The target was a hydrolase from Hymenobacter lapidiphilus, or possibly one domain of it. The binder was a 118-residue nanobody, numbered here sequentially along its chain.

Target sequence: MTPNRHGNYPCPCCGFYTLETPPDNTFDICPVCFWEDDGVQLGNPTYAGGANMLSLEQARQHFAQHGSCEPGMQPHVRRPLADELPD

Starting nanobody: QVQLVESGGGLVQPGGSLRLSCAASGFTFSSASMNWYRQVPGQGLEWVTSIASDGSTSYADSVKGRFTVSRDNPKSTVSLQMNSLKPEDTGVYYCMALTYTERIRRHWGQGTQVTVSS

Co-folded model of the target and the binder:
């Protein structure tokens, strides 16, 4: 997995470079979409009910439509910062 | 150490009301976002409502118009007023705090049982 020029890694849900380390069951929460890095859900993208209410596939669709990984996180999200963008 | 303690659950008839409370300690409550989730037996966890640090609120469609979330920052409490309760509202209700120090963290309470039954 390749970081951007700022040394950040992409969130599996939204794709913005919000993670300080590669997503690998770290339980870090992306500040843009609020996806929590759950390695079971990362390895099984159709599995709901891990650290995140929605599965990774569902969360990606929810982000595309609404801007958060799931409805409960909608009030908490923010736009990506300049160093969180892809190169 | 972060603590969240829910209270106010119980048995109520359909159409009744309950008020849940969540007492928080161990973090700067006024800067945290507070949430209510519920777990229905045999189902996954379901988001119910959120109240941001600025007081803005959001509700799941299934509870809009019936539930009201509020927070009391001086007392470090969040409350959930539940009206017009239905059997499908039965479950364990959890308070969840989002804290924003160096990393975003979720903190969960132990839950309080709400049972809506004749």
């Amino acid at each position: 997995m390749t970081p951007n020029r700022h040394g950040n890694y992409p969130c599996p849900c939204c794709g913005f470079y919000t993670l300080e380390t590669p997503p690998d069951n770290t339980f870090d929460i992306c500040p843009v979409c609020f996806w929590e890095d759950d390695g079971v859900q990362l390895g099984n993208p159709t599995y709901a009910g891990g650290a995140n209410m929605l599965s990774l596939e569902q969360a990606r669709q929810h982000f595309a439509q609404h801007g958060s990984c799931e409805p409960g996180m909608q009030p908490h999200v923010r736009r990506p910062l300049a160093d969180e963008l892809p190169d | 150490q972060v603590q969240l303690v829910e209270s106010g659950g119980g048995l109520v008839q359909p159409g009744g009301s309950l008020r849940l409370s969540c007492a928080a300690s161990g973090f700067t409550f006024s800067s945290a976002s507070m949430n209510w989730y519920r777990q229905v037996p045999g189902q996954g966890l379901e988001w119910v409502t959120s109240i941001a640090s600025d007081g803005s609120t959001s509700y799941a469609d299934s509870v809009k118009g019936r539930f009201t979330v509020s927070r009391d920052n001086p007392k470090s409490t969040v409350s959930l007023q539940m009206n017009s309760l239905k059997p499908e509202d039965t479950g364990v209700y959890y308070c969840m705090a989002l804290t924003y120090t160096e990393r975003i963290r979720r903190h969960w309470g132990q839950g309080t049982q709400v049972t809506v039954s004749s």

The site on the target included strand residues Asp28, Ile29, Phe34 and Glu36, loop residues Pro31, Pro71, Gly72 and Met73, and helical residues Pro75 and His76. All complexes were modelled, so structures and binding outcomes alike were predictions rather than measurements. Every substitution was in the nanobody, and each mutant was built on and compared with the best design so far, called the incumbent.

Mutant 1 was N35M+R103S. Asn35 in CDR1 had hydrogen-bonded to target His76, while Arg103 in CDR3 had packed against target Asp28 and formed a salt bridge with it. Predicted affinity decreased sharply, and no reliable binding mode emerged. Methionine is a poor hydrogen-bonding partner and serine is short and uncharged, so either polar contact may have been lost.

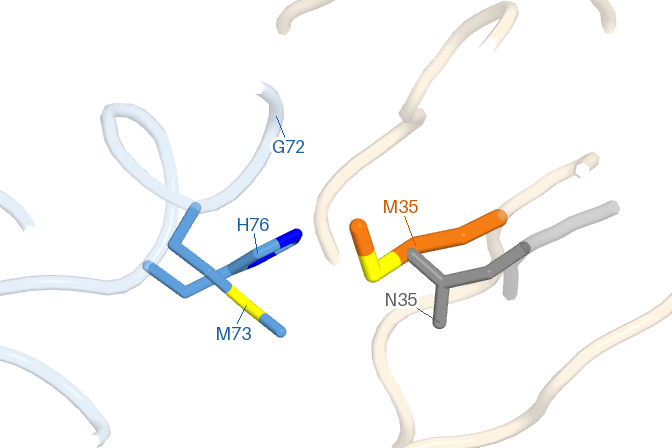
N35M is shown near target Gly72, Met73 and His76, with the old side chain gray, the new one orange and target residues blue. Dashes in these pictures mark polar contacts in a single prediction; the text counts only contacts that most of the models share.

Mutant 2 combined S33N+R106Y. Ser33 in CDR1 had also hydrogen-bonded to target His76. Arg106 in CDR3 had rested on target Ile29, hydrogen-bonded to the Phe34 backbone and paired with Glu36. This was a much poorer predicted binder, with an uncertain placement. Tyrosine lacks the positive charge that complemented Glu36, a plausible cause, although Asn33 may have contributed.

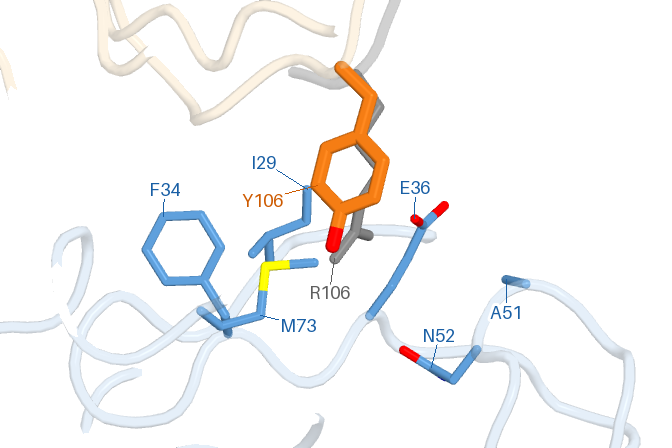
R106Y is shown with target Ile29, Phe34 and Glu36.

Mutant 3 carried S33A+A52L, replacing the serine bonded to target His76 and a CDR2 alanine that had no consistent target contact. The modelled interaction got stronger, and this mutant became the incumbent. Ala33 only grazed His76, Leu52 lightly touched Pro75 and His76, and the nanobody's framework Trp47 gained packing against Pro75. The serine's hydrogen bond was thus dispensable in this combination. A more nonpolar surface may have suited the proline ring, but neither substitution was tested alone.

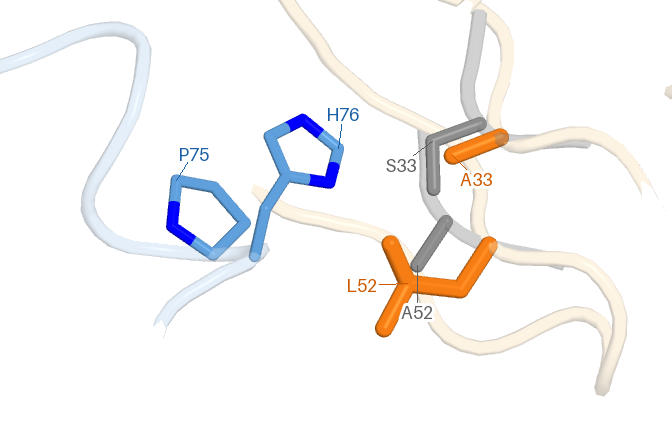
S33A+A52L is shown beside target Pro75 and His76.

Mutant 4 introduced N35M+Y100T+R105M. Asn35 had bonded to target His76; in CDR3, Tyr100 had packed against target Phe34 and Arg105 had skimmed Phe27, Asp28 and Ile29. The modelled interaction became far weaker, and the complex could not be placed with confidence. Loss of the His76 hydrogen bond was again a candidate explanation, as was removal of an aromatic partner for Phe34.

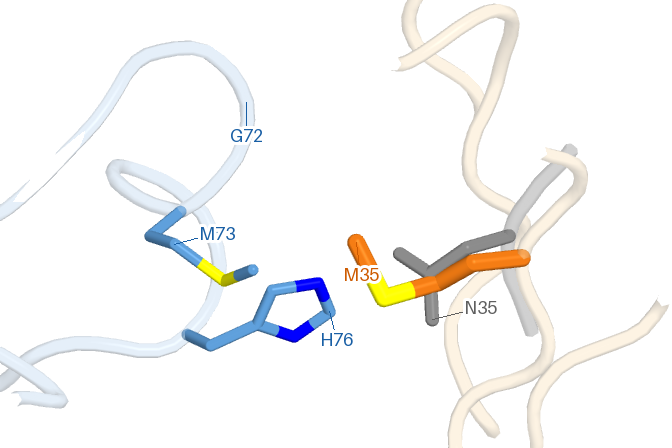
N35M is shown with target Gly72, Met73 and His76.

In mutant 5, A33S+I104Y+R105V restored the original serine near target His76 and altered CDR3, where Ile104 had packed on target Ile29, Pro31 and Phe34 and Arg105 had lain at the edge of the interface. A large decrease in predicted affinity followed. Tyr104 kept the isoleucine's partners, Val105 just reached Ile29, and Ser33 did not recover its hydrogen bond. Nanobody Trp47 gained contact with Pro71, but Trp47, Ser50 and Ser58 all lost their packing on Pro75. The bulkier tyrosine may have shifted the nanobody away from that proline.

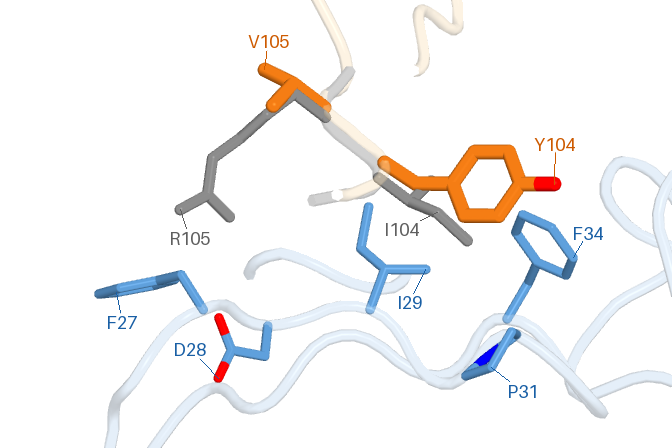
I104Y+R105V is shown against target Phe27, Asp28, Ile29, Pro31 and Phe34.

Mutant 6 was L52K+R103E+I104T. Leu52 had brushed target Pro75 and His76, Arg103 had paired with Asp28, and Ile104 had covered Ile29, Pro31 and Phe34. The result was a far poorer predicted binder. Glu103 put a negative charge close to Asp28, and the smaller Thr104 no longer packed on Pro31. Lys52 packed on Pro75 and hydrogen-bonded to its backbone, while nanobody Trp47 reached Pro71 and Arg106 bonded to the Ala51 backbone. Charge repulsion and reduced hydrophobic packing probably outweighed these gains.

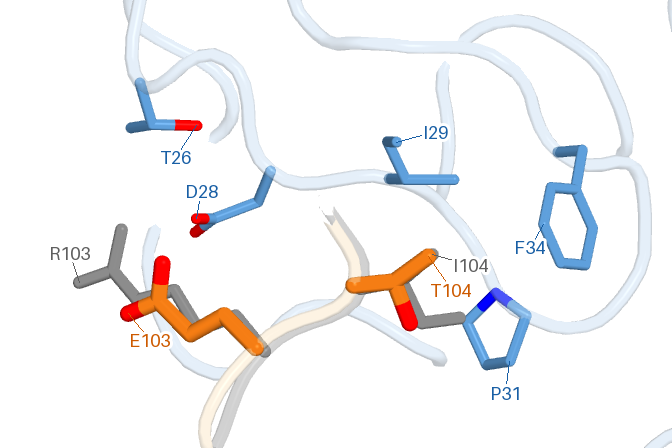
I104T+R103E is shown with target Asp28, Ile29, Pro31 and Phe34.

Mutant 7 contained S58R+Y100I+R106V. Ser58 in CDR2 had lain against target Pro75, Tyr100 against Phe34, and Arg106 against Ile29, with bonds to Glu36 and the Phe34 backbone. Predicted affinity fell steeply, and no dependable pose was found. A valine side chain can supply neither of the arginine's polar interactions, though the other substitutions could also have been responsible.

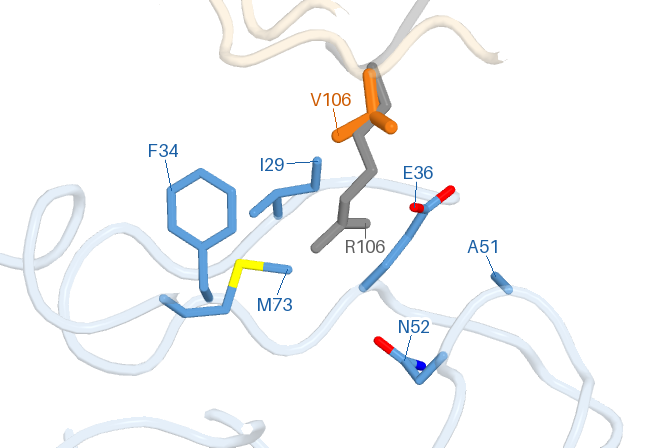
R106V is shown near target Ile29, Phe34 and Glu36.

Mutant 8, L52I+R103K+R106E, changed the leucine bordering target Pro75 and the arginines paired with Asp28 and Glu36. The modelled interaction weakened greatly, leaving the binding mode unresolved. L52I and R103K were chemically conservative, whereas R106E reversed the charge facing Glu36, making repulsion there the likeliest explanation.

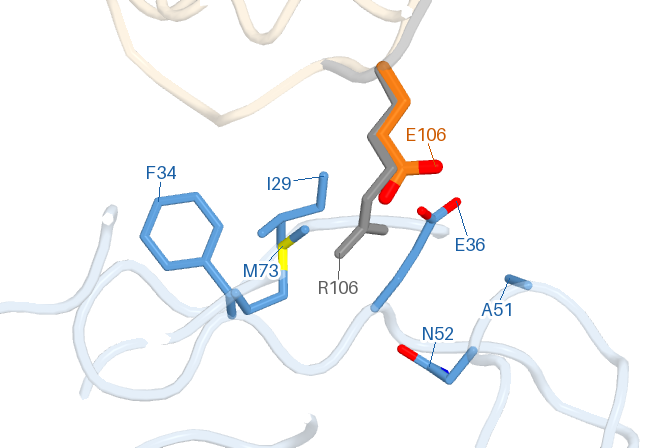
R106E is shown with target Ile29, Phe34 and Glu36, with the mutant laid onto the earlier design's pose.

Mutant 9 paired S50I+R106V. Ser50 in CDR2 had packed against target Pro75, and Arg106 had engaged Ile29, Phe34 and Glu36. It was a much poorer predicted binder and had no well-defined pose. Besides the loss of the arginine's salt bridge, a branched isoleucine may have crowded Pro75.

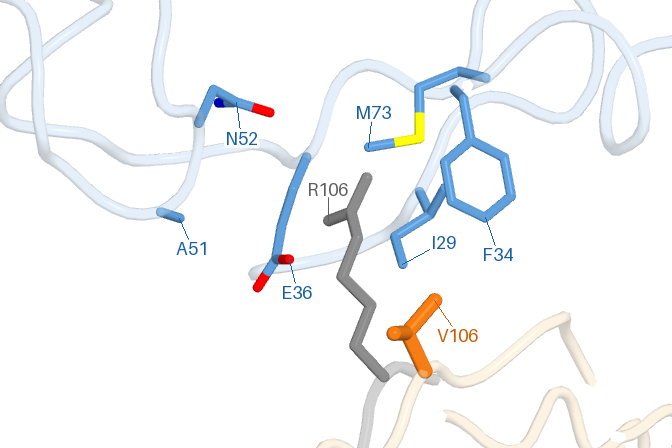
R106V is shown alongside target Ile29, Phe34 and Glu36.

Mutant 10 carried S58T+L98W+Y100I. Ser58 had contacted target Pro75, Leu98 in CDR3 had packed against Phe34 and His76, and Tyr100 had also met Phe34. Predicted affinity decreased substantially, with no trustworthy complex to inspect. Tryptophan may have been too large for the leucine's space, and isoleucine could not reproduce the flat ring of Tyr100.

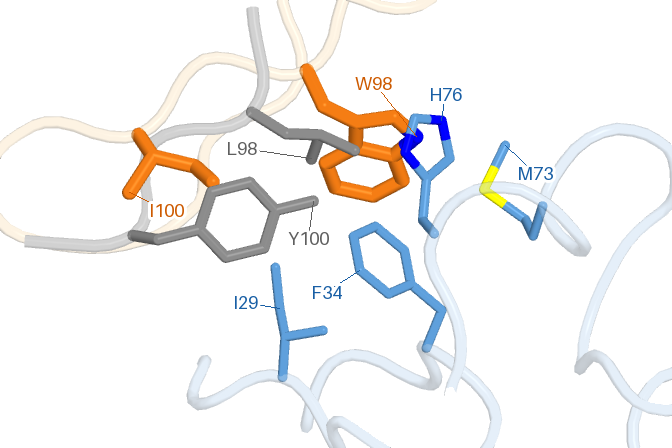
L98W+Y100I is shown with target Ile29, Phe34, Met73 and His76.

Mutant 11 was A33P+N35K, both in CDR1, where Ala33 had grazed target His76 and Asn35 had hydrogen-bonded to it. The modelled interaction got much weaker. The nanobody adopted a different pose, in which Lys35 formed a salt bridge with target Glu36 and Pro33 made no sustained contact. The new ion pair apparently did not make up for losing the original arrangement around His76.

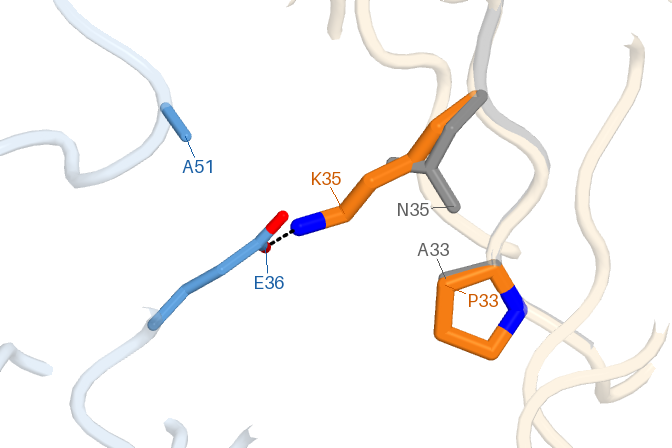
N35K+A33P is shown near target Glu36 and Ala51, with the old binder laid onto the new pose.

Mutant 12 introduced A32S+L52Y. Ala32 in CDR1 had made no regular target contact, and Leu52 had only skimmed Pro75 and His76. Predicted affinity dropped markedly, and the nanobody's position became uncertain. Such slight contacts did not explain the result, although a rigid ring at position 52 or an altered CDR1 conformation might have interfered.

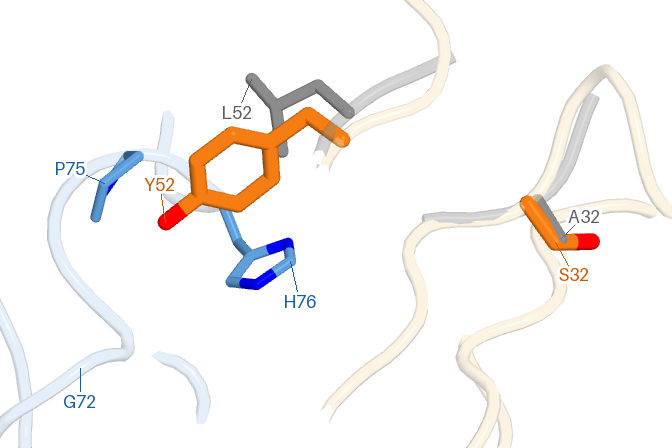
L52Y+A32S is shown with target Gly72, Pro75 and His76.

In mutant 13, S50F+I104T replaced the serine against target Pro75 and the isoleucine against Ile29, Pro31 and Phe34. This gave a far poorer predicted binder without a credible pose. Phenylalanine may not have fitted beside Pro75, and threonine offered less nonpolar surface to a hydrophobic patch, as in mutant 6.

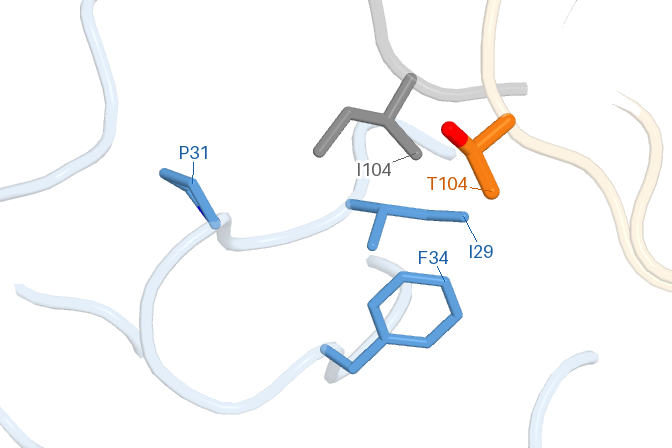
I104T is shown against target Ile29, Pro31 and Phe34.

Mutant 14 combined S50D+L98Y. Ser50 had packed on target Pro75, and Leu98 on Phe34 and His76. The modelled interaction was greatly weakened, and no placement was reliable. Burying an aspartate against a proline ring would be costly, and tyrosine, like tryptophan before it, may have overfilled position 98.

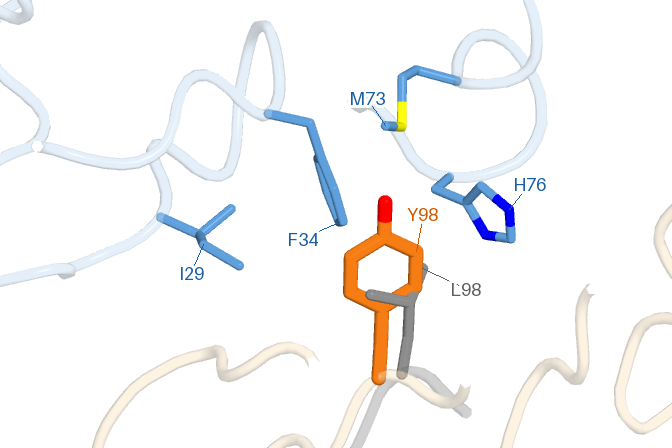
L98Y is shown near target Ile29, Phe34, Met73 and His76.

Mutant 15 altered CDR3 with M96S+I104F+R105F. Met96 had lightly touched target Met73, Ile104 had packed on Ile29, Pro31 and Phe34, and Arg105 had brushed Phe27, Asp28 and Ile29. Predicted affinity decreased heavily, and the pose was indeterminate. Together with mutant 5, this suggested that an aromatic ring fitted position 104 less well than isoleucine, though both mutants also lacked Arg105.

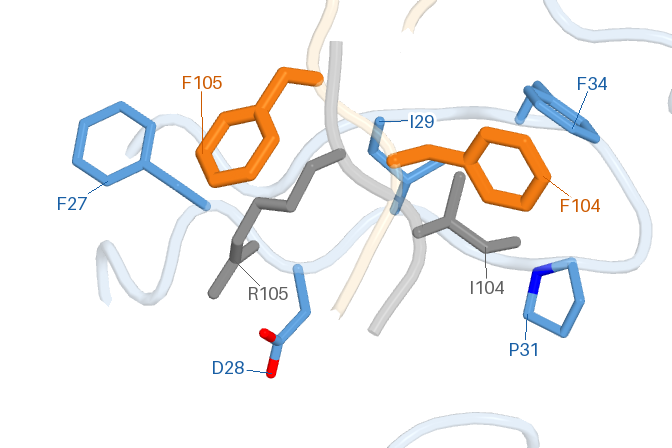
I104F+R105F is shown with target Phe27, Asp28, Ile29, Pro31 and Phe34.

Mutant 16 carried S58Y+L98I+R103H. Ser58 had packed on target Pro75, Leu98 on Phe34 and His76, and Arg103 had formed a salt bridge with Asp28. This was a better predicted binder and became the incumbent, retaining Ala33 and Leu52. Tyr58 packed on Pro75, while nanobody Trp47 lost that contact. Ile98 kept the leucine's partners, and His103 hydrogen-bonded to Asp28, so a salt bridge from this position was not essential. Aromatic rings pack well against proline, which may explain the gain, but the substitutions were not separated.

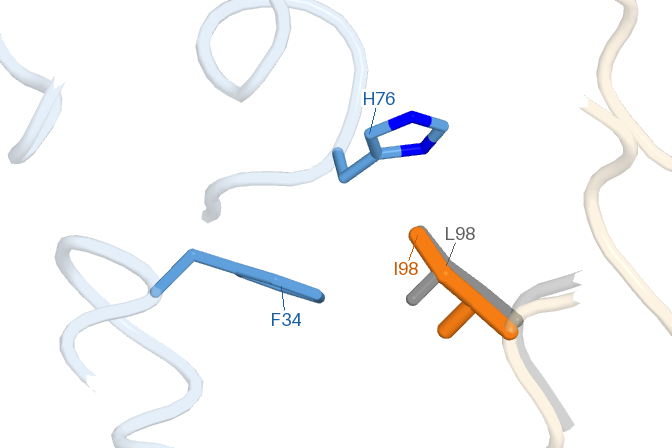
L98I is shown with target Phe34 and His76.

Mutant 17 was A33S+L52M+R106H. Ala33 and Leu52 had bordered target His76, and Arg106 had contacted Ile29, the Phe34 backbone and Glu36. The modelled interaction became much weaker, with no convincing pose. Histidine is shorter than arginine and mostly neutral, so it probably could not span the same partners, though the other changes may have mattered too.

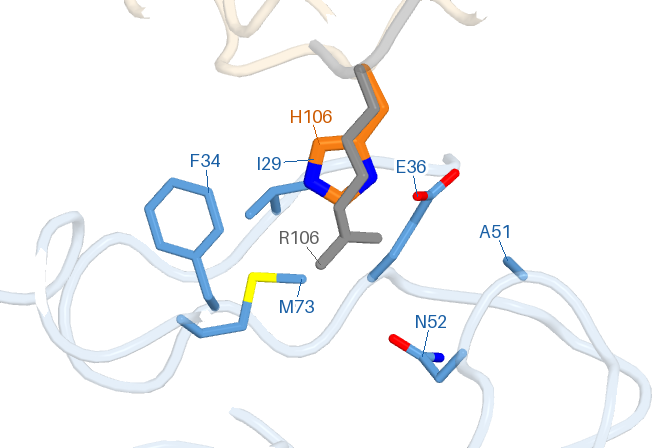
R106H is shown beside target Ile29, Phe34 and Glu36.

The best design overall was mutant 16, which differed from the start by S33A+A52L+S58Y+L98I+R103H and was a far better predicted binder.

Final nanobody: QVQLVESGGGLVQPGGSLRLSCAASGFTFSSAAMNWYRQVPGQGLEWVTSILSDGSTYYADSVKGRFTVSRDNPKSTVSLQMNSLKPEDTGVYYCMAITYTEHIRRHWGQGTQVTVSS

Its interface was modelled with confidence. It also included packing of framework Tyr37 and Leu45 against target Met53, packing of Trp47 against Gly72, and a salt bridge between nanobody Arg105 and target Asp28.

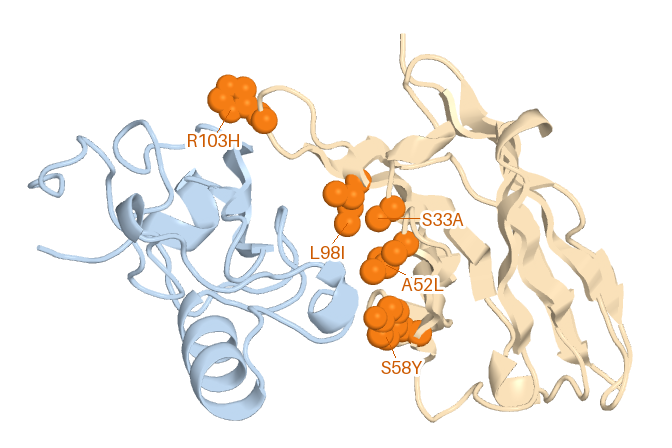
The whole final complex is shown with the target pale blue, the binder pale orange and side chains that differ from the start as orange spheres.

Because substitutions always came in groups, the preferences at individual positions remained inferences. The predictions favored a hydrophobic CDR3 surface of closely matched size: leucine or isoleucine at 98 against target Phe34 and His76, tyrosine at 100 against Phe34, and isoleucine at 104 against Ile29, Pro31 and Phe34. Around it, they favored Asn35 bonded to target His76, Arg106 bridging Glu36 and the Phe34 backbone, and histidine or arginine at 103, with Arg105 alongside, facing Asp28. Near target Pro75 and His76, the preferred nanobody combination was Ala33, a small Ser50, Leu52 and an aromatic Tyr58. The changes to avoid, judging by their association with large losses in predicted affinity, were replacing Asn35, Tyr100, Ile104 or Arg106, placing acidic residues opposite target Asp28 or Glu36, putting aromatic rings at 52 or 98, and adding bulk or charge at 50.